# A nanobody against a hemerythrin-like protein, round by round

Picture a mostly helical surface where methionine, proline, valine and isoleucine side chains lie among a few polar ones. This is the patch our nanobody covers on a hemerythrin-like domain-containing protein from Actinomycetes. Every structure and binding outcome here is a prediction from modeled complexes, not a measurement.

The target: MTTLAQALQQEHVDIDAGIDGEGTMLDAIAALRRHIYLEEELLFPPLREAGMLGPVMVMLLEHGQMWHLMDELEPILREDPADPRIGSLRRDLVAQIEAHNPKEEMILYPQADTALDEESSSELRDFLEAGSMPDGWVCDRA

The starting nanobody: DVQLQESGGGLVQAGGSLRLSCAASGSIDDFFYTGWWRQAPGKEREFVARIVDDDNTELADSVKGRFTISIDSAENTLALQMNRLKPEDTAVYYCFAMDTDLYWGQGTQVTVSS

Folding the sequences together gives this model.
Amino acid sequence: MTTLAQALQQEHVDIDAGIDGEGTMLDAIAALRRHIYLEEELLFPPLREAGMLGPVMVMLLEHGQMWHLMDELEPILREDPADPRIGSLRRDLVAQIEAHNPKEEMILYPQADTALDEESSSELRDFLEAGSMPDGWVCDRA
Amino acid sequence: DVQLQESGGGLVQAGGSLRLSCAASGSIDDFFYTGWWRQAPGKEREFVARIVDDDNTELADSVKGRFTISIDSAENTLALQMNRLKPEDTAVYYCFAMDTDLYWGQGTQVTVSS
């Protein structure tokens, strides 16, 4: 049986692969925004209640930095996927993800399976499987 | 550049005790998260104990009642007191800490004999 921690980490793996793949970056950006939504609205509130205040604060700030990079990348990719600015922006986003994800995976995600009650766990699992980010949602520190 | 250094590992008989210490080159009080993880041969690294924001502690179910985690600000160390040790506690124990970056110690071997 897959734990919440394993399911959340698998989304990181899938997003990272899409960021690196030719022609998959727009879909990966959409998946990353959705993943940030899931974390900020469904995962972080119960983690904060469980006493993970400092770690959650760091993740929120980093989400804002990543959100800014995605906001720059997305229109460039839509207009011209061969635009020379894409390479450096991709590298910046990858560097941010590489610094960010291990903190979630080592520190926050292991707490998900104990900190969320049954109702919150079910809501998170349902979202992982088929949830969508609401149109127009923006992360907390963007 | 923060460095973490573990000490206190060794060989002990089942039922015995060990105290691990983790010394930080900077102030241990500056971390949002400090903790201990362990890795037995052929297994993945697993959570043992942690302190968040200096006052929220948690221990893995397998060590509750036997292990205690604490920060000694005067010594600038994170400690893990391990009592009533079992052979299944045999592992390399890693100190782990986070501010905006992650830091791992090199690990210290704990071996519990039958």
């Amino acid at each position: 049986m897959t734990t919440l921690a394993q399911a959340l980490q698998q989304e990181h793996v899938d997003i990272d692969a899409g960021i690196d793949g030719e022609g998959t970056m727009l879909d990966a950006i959409a998946a990353l925004r959705r993943h940030i939504y899931l974390e900020e609205e469904l995962l972080f509130p119960p983690l904060r209640e469980a006493g993970m205040l400092g770690p959650v604060m760091v993740m929120l700030l980093e989400h804002g930095q990543m959100w800014h990079l995605m906001d720059e990348l997305e229109p460039i990719l839509r207009e011209d996927p061969a635009d020379p600015r894409i390479g450096s922006l991709r590298r910046d986003l990858v560097a941010q993800i590489e610094a960010h994800n291990p903190k979630e995976e080592m520190i926050l995600y292991p707490q998900a399976d104990t900190a969320l009650d049954e109702e919150s766990s079910s809501e998170l699992r349902d979202f992982l499987e088929a949830g969508s980010m609401p149109d127009g949602w923006v992360c907390d520190r963007a | 550049d923060v460095q973490l250094q573990e000490s206190g590992g060794g060989l002990v008989q089942a039922g015995g005790s060990l105290r691990l210490s983790c010394a930080a080159s900077g102030s241990i009080d500056d971390f949002f998260y400090t903790g201990w993880w362990r890795q037995a041969p052929g297994k993945e690294r697993e959570f043992v104990a942690r302190i968040v924001d200096d006052d929220n502690t948690e221990l893995a179910d397998s060590v509750k009642g036997r292990f205690t985690i604490s920060i000694d600000s005067a010594e600038n160390t994170l400690a893990l007191q391990m009592n009533r040790l079992k052979p299944e506690d045999t592992a390399v124990y890693y100190c782990f800490a986070m501010d905006t970056d992650l830091y791992w110690g090199q690990g210290t071997q704990v071996t519990v004999s039958s």

Numbering runs sequentially along each chain, without an antibody scheme. Mutations are always in the binder, and the residues they touch are the target's. Each round modifies the best design so far, which we call the template.

## Round 1: R50D+F96E+M98Q

In CDR2, R50 grazes target M52 and Q111. In CDR3, F96 rests on M106 and I107, and M98 on P55, V58, K103 and I107.

The variant ranks far lower than the template and has no reliable pose. Polar groups are probably costly to bury against these largely greasy partners.

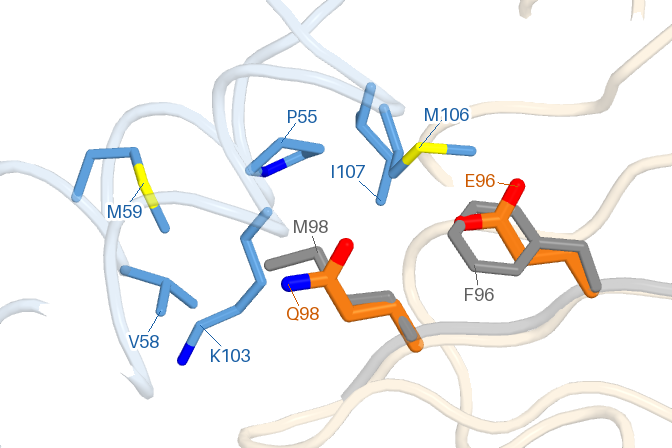
M98Q and F96E are laid onto the earlier pose near target P55, V58, M106 and I107, with old side chains gray, new ones orange and target residues blue. Dashes in these pictures mark polar contacts in a single prediction; the description keeps to bonds found in a majority of the models.

## Round 2: V52S+E58Q+T100L

Binder V52 lies against target M52 and P55, E58 skims Q111, and the backbone of T100 hydrogen-bonds to K103.

These mutations are predicted to diminish binding. Q58 hydrogen-bonds to Q111 and L100 keeps the backbone bond, but S52 has no steady partner and binder D53 loses its bond to target G54. The CDR2 losses may outweigh the gains.

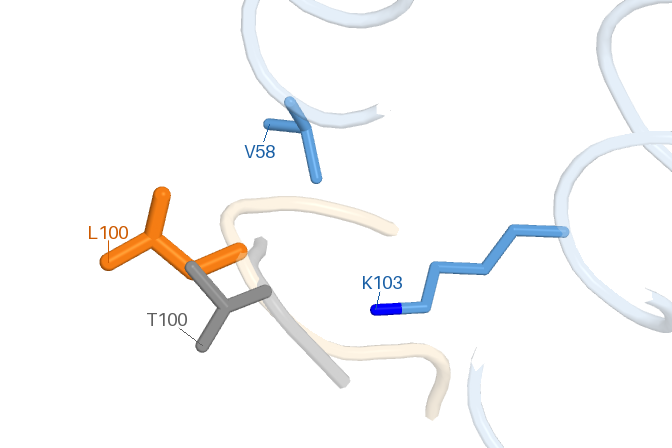
T100L is shown with target V58 and K103.

## Round 3: Y33L+R50Y+L102F

Y33 in CDR1 leans on target I107, R50 sits at the edge of M52 and Q111, and L102 in CDR3 covers P102 and K103.

We expect sharply reduced affinity, and the model cannot place the binder with confidence. The new rings may crowd the interface, though no contacts are available to confirm that.

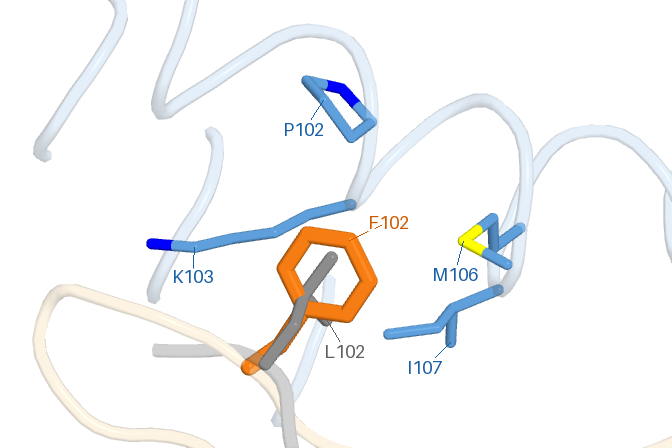
L102F appears beside target P102, K103, M106 and I107.

## Round 4: Y33R+R50K+N56Q

Again we change Y33, on target I107, and R50, near M52 and Q111. N56 in CDR2 brushes A50 and G51.

This design ranks much lower, with no dependable pose. A charged arginine beside a hydrophobic isoleucine is one plausible cause.

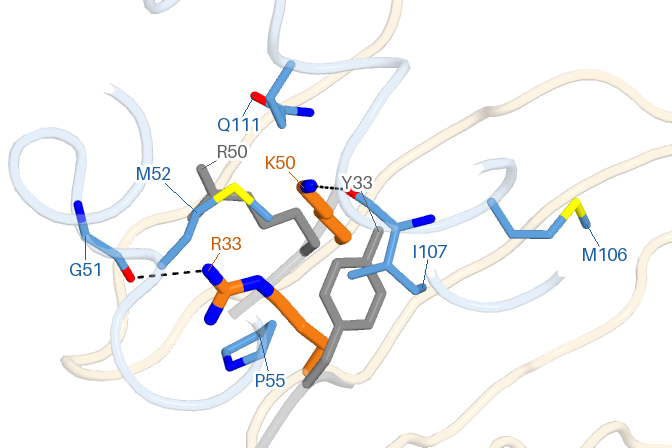
Y33R and R50K are drawn with target M52, P55, I107 and Q111.

## Round 5: V52I+M98L+L102V

Each swap is hydrophobic for hydrophobic. V52 touches target M52 and P55, M98 spans P55, V58, K103 and I107, and L102 meets P102 and K103.

Together they are predicted to diminish binding greatly, and the pose becomes uncertain. Shape may matter as much as greasiness: branched leucine cannot bend as methionine does.

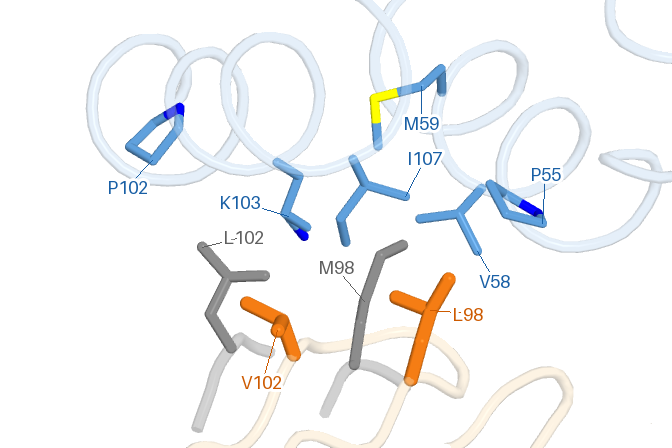
M98L and L102V sit among target P55, V58, P102, K103 and I107.

## Round 6: V52M+E58Q+M98Q

V52 contacts target M52 and P55, E58 just reaches Q111, and M98 nestles between P55 and I107.

The ranking falls far below the template's, without a trustworthy pose. Glutamine has roughly methionine's length, but its amide wants hydrogen bonds that this spot probably cannot supply.

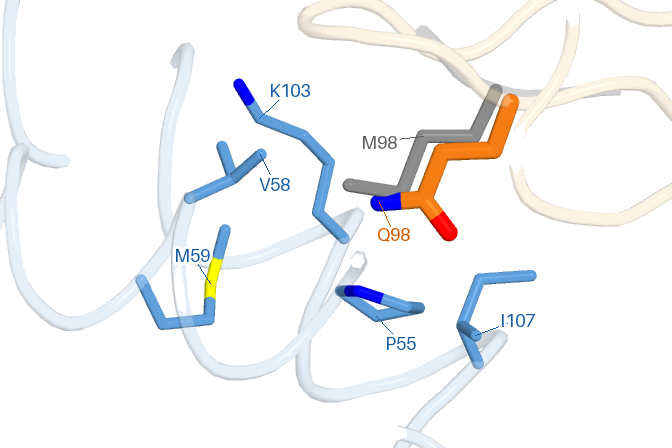
M98Q is shown near target P55, V58, K103 and I107.

## Round 7: R50H+V52I

Both positions face target M52 from CDR2, R50 loosely and V52 closely, with V52 also on P55.

The pair is expected to reduce affinity steeply, and no convincing pose emerges. We cannot tell which mutation is responsible.

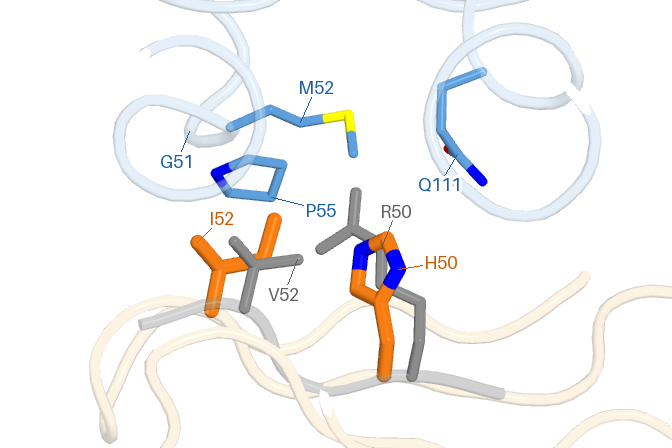
V52I and R50H appear with target G51, M52, P55 and Q111.

## Round 8: F96H+T100Y

F96 lies on target M106 and I107, while T100 bonds to K103 through its backbone.

This variant ranks higher and becomes the template. Y100 keeps the backbone bond and adds packing on target V58, whereas H96 only grazes its partners. The tyrosine ring is the likelier source of the gain, although the two are not tested apart.

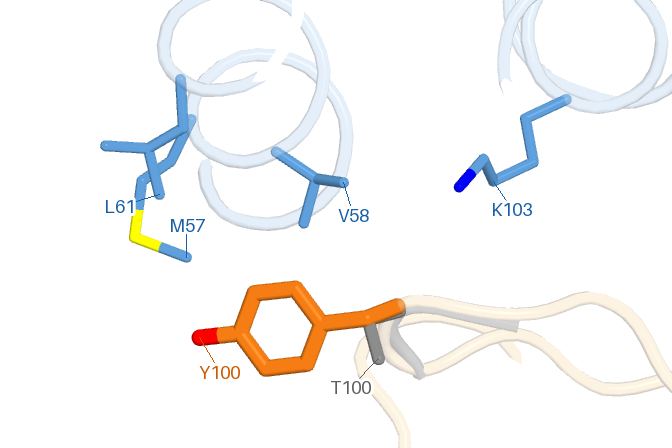
T100Y is drawn with target M57, V58, L61 and K103.

## Round 9: R50M+V52N

R50 makes glancing contact with target M52 and Q111, and V52 packs against M52 and P55.

Predicted binding is much diminished, so the template stays. The binder adopts another pose, with M50 on target M57 and N52 brushing L61. Here the pair seems unable to hold CDR2 in place.

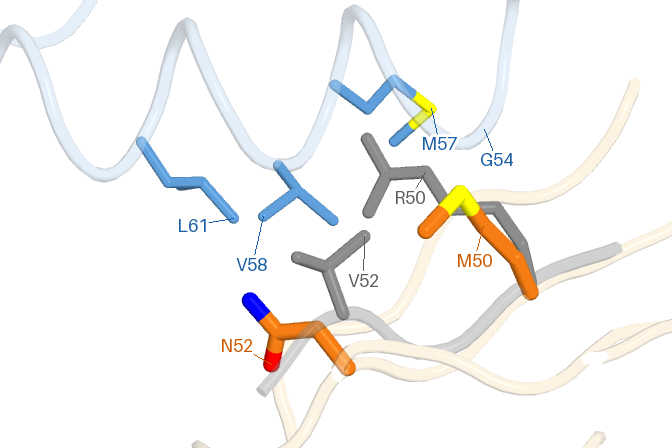
R50M and V52N are shown near target G54, M57, V58 and L61, with the old binder laid onto the new pose.

## Round 10: F32S+E58D

F32 in CDR1 spreads over target G54, P55, M57 and V58. E58 is at the fringe of Q111.

The design ranks far lower. S32 reaches only G54, and binder D53 loses its bond to the L53 backbone, while D58 remains marginal. Removing the ring's broad hydrophobic contact is the probable cause.

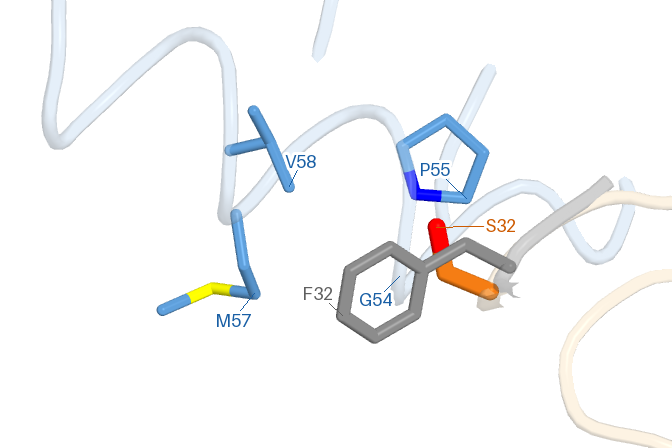
F32S appears with target G54, P55, M57 and V58.

## Round 11: Y33V+V52N+H96F

Y33 has been resting on target I107 and V52 on M52 and P55, while H96 skims M106 and I107.

The combination is predicted to boost binding strongly, and all three mutations carry forward. V33 meets target P55, N52 hydrogen-bonds to the G51 backbone, and the restored F96 presses on I107. Binder D53 gives up its bonds to L53 and G54, but the framework engages: W37 bonds to the M106 backbone and touches P110, and R45 lies against M106. Perhaps the smaller residue at 33 lets the binder settle differently.

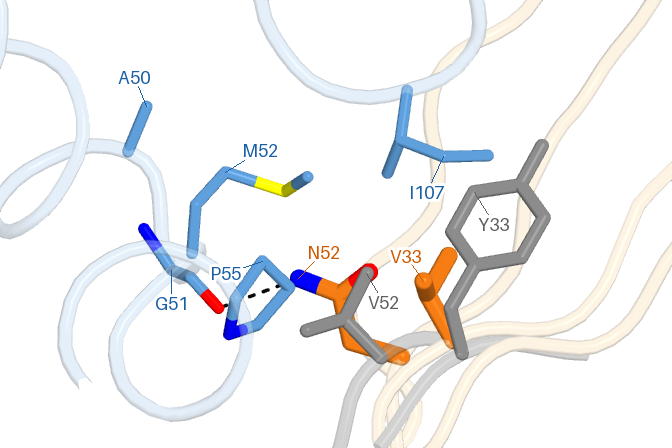
V52N and Y33V are drawn with target G51, M52, P55 and I107.

## Round 12: R50Y+Y100M+D101E

In this template, R50 hydrogen-bonds to target Q111. Y100 covers M57 and V58 and bonds to K103, which D101 hardly reaches.

These changes are expected to reduce affinity considerably. Y50 trades the Q111 bond for one to the A50 backbone and packs against M52 and Q111. E101 stays peripheral, and M100 loses M57. That loss may matter, but the contacts do not explain so large a drop.

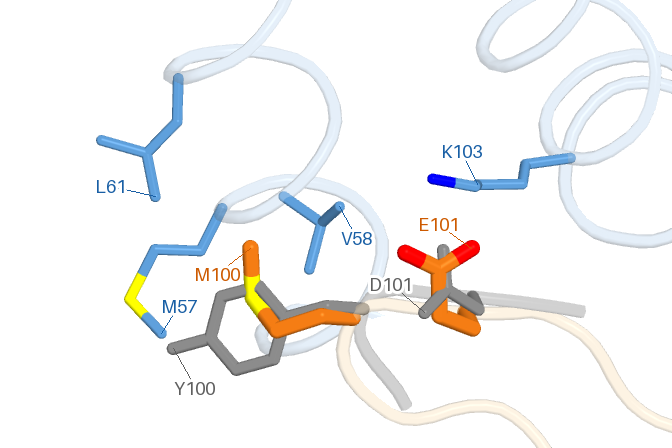
Y100M and D101E sit beside target M57, V58, L61 and K103.

## Round 13: V33H+R50T+M98W

V33 touches target P55, R50 bonds to Q111, and M98 fills the space among P55, V58, K103 and I107.

The result ranks far lower, and its placement is unreliable. Tryptophan and histidine may be too bulky where methionine and valine fit.

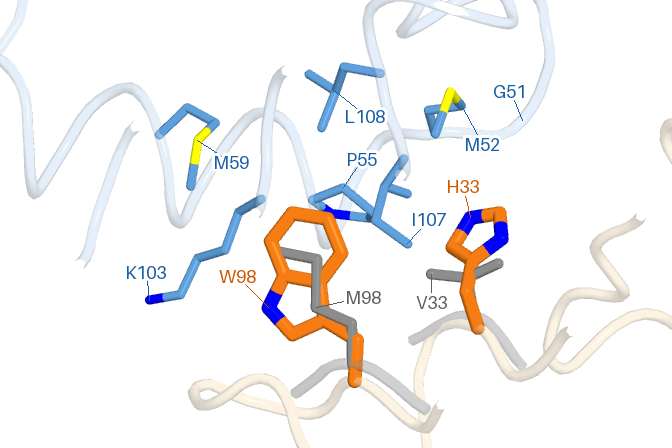
M98W and V33H are shown with target M52, P55, K103 and I107.

## Round 14: E58I+Y100L+L102I

E58 lightly touches target Q111 and T114. Y100 lies over M57 and V58, and L102 over P102, K103, M106 and I107.

A large loss of affinity is predicted. I58 packs against Q111, but L100 keeps only the backbone bond to K103, I102 misses P102, and binder F32 slips off M57. Thinner coverage of target M57 and V58 is a likely contributor.

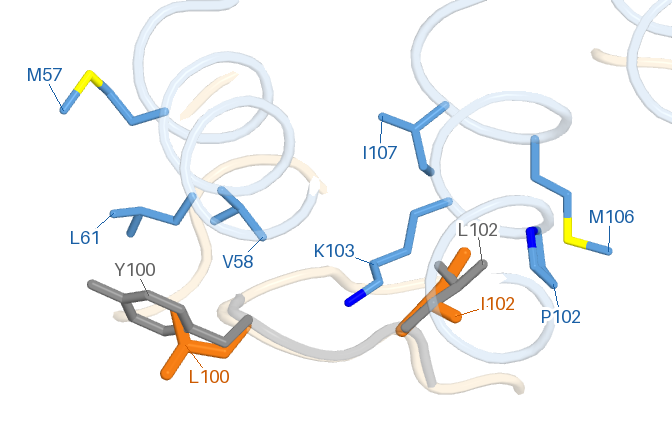
L102I and Y100L appear with target M57, V58, P102, K103 and M106.

## Round 15: R50M+N56S+E58Q

All three lie in CDR2. R50 bonds to target Q111, N56 brushes A50, and E58 skims Q111 and T114.

The trio is expected to enhance affinity and joins the template. Binder M50 packs against target M52, I107 and Q111, while S56 and Q58 both hydrogen-bond to the A50 backbone. Binder F47 reaches Q111, and N52 exchanges its G51 bond for packing on G51 and M52.

Notice that M50 with N52 fared poorly in round 9. Their value apparently depends on their neighbors, now including V33, S56, Q58 and F96.

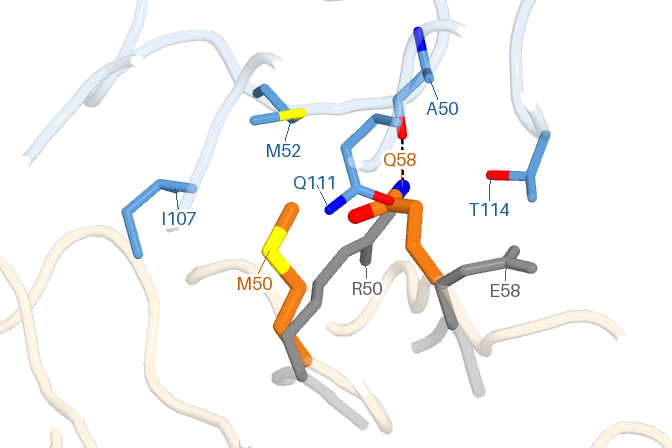
R50M and E58Q are drawn with target A50, M52, I107, Q111 and T114.

## Round 16: F32Y+N52T+D54Y

F32 covers target G54, P55, M57 and V58. N52 rests on G51 and M52, and D54 grazes G51.

This variant ranks much lower. Yet Y32 keeps the same partners, T52 bonds to the G51 backbone, and Y54 meets L53. The contacts offer no clear explanation.

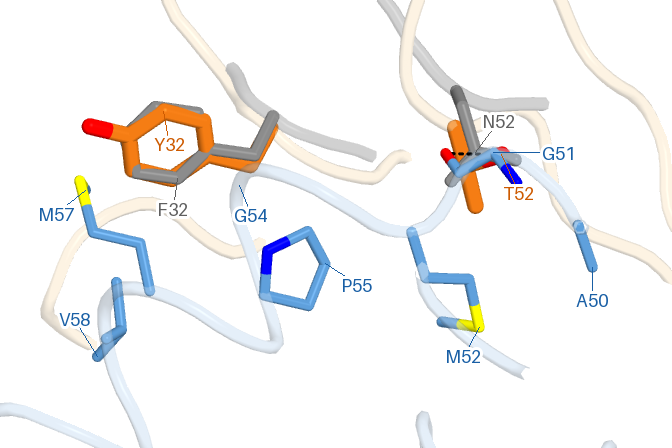
F32Y and N52T are shown with target G51, M52, G54, P55, M57 and V58.

## Round 17: Y100E+D101H+L102F

In CDR3, Y100 holds target M57, V58 and K103, D101 skims K103, and L102 lies on K103, M106 and I107.

The changes are predicted to diminish binding severely. The pose shifts: F102 lands on target M52 and P55, E100 grazes M106 and I107, and H101 finds no lasting partner. A charge in place of the tyrosine ring may help dislodge the loop.

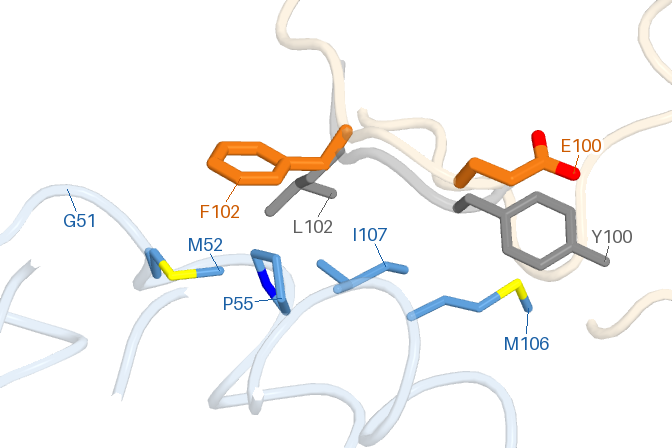
L102F and Y100E appear near target M52, P55, M106 and I107, with the old binder laid onto the new pose.

## Round 18: N52G+D54S

N52 sits against target G51 and M52, with D54 just touching G51.

The design ranks lower and is set aside. G52 retains only faint contact and S54 none that persists. Binder V33 and D53 gain contacts, but Q58 loses its A50 bond and F47 leaves Q111. Glycine may leave CDR2 too loosely supported.

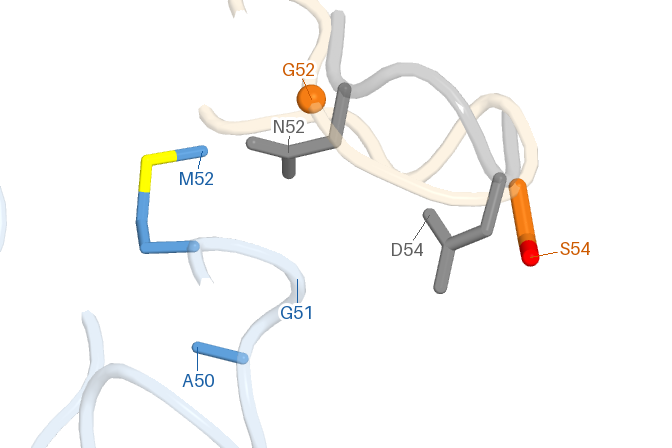
N52G and D54S are drawn with target A50, G51 and M52.

## What this target wants

The best design comes from round 15 and carries Y33V+R50M+V52N+N56S+E58Q+T100Y. It ranks far higher than the start, with a confidently predicted interface.

Its sequence: DVQLQESGGGLVQAGGSLRLSCAASGSIDDFFVTGWWRQAPGKEREFVAMINDDDSTQLADSVKGRFTISIDSAENTLALQMNRLKPEDTAVYYCFAMDYDLYWGQGTQVTVSS

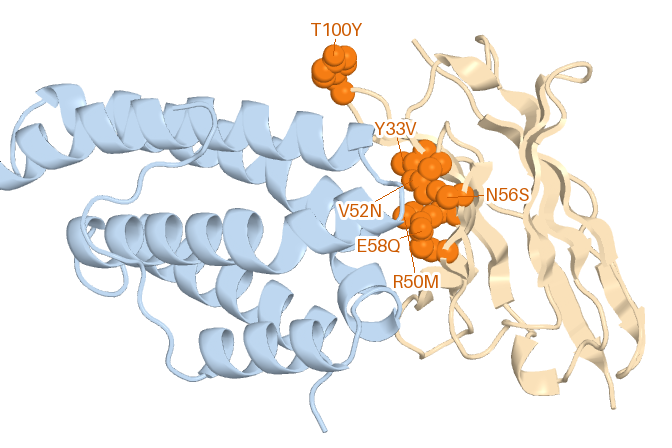
The final complex shows the target in pale blue and the binder in pale orange, with side chains that differ from the start as orange spheres.

The predictions favor aromatic rings at binder F32 and Y100 over target M57 and V58, a small hydrophobic V33 on P55, and flexible M98 bridging P55 and I107. Target M106 and I107 take hydrophobic cover from F96, L102 and framework W37 and W104, with R45 and F47 alongside. In CDR2, they favor M50 for packing, N52 against target G51 and M52, and polar S56 and Q58 to bond with the A50 backbone.

They disfavor losing the rings at binder positions 32 and 100, replacing M98 or L102, putting charge at 33 or 96, and stripping the side chain from 52. Because every round changes several residues, these preferences are inferences from combinations, and each may depend on its neighbors.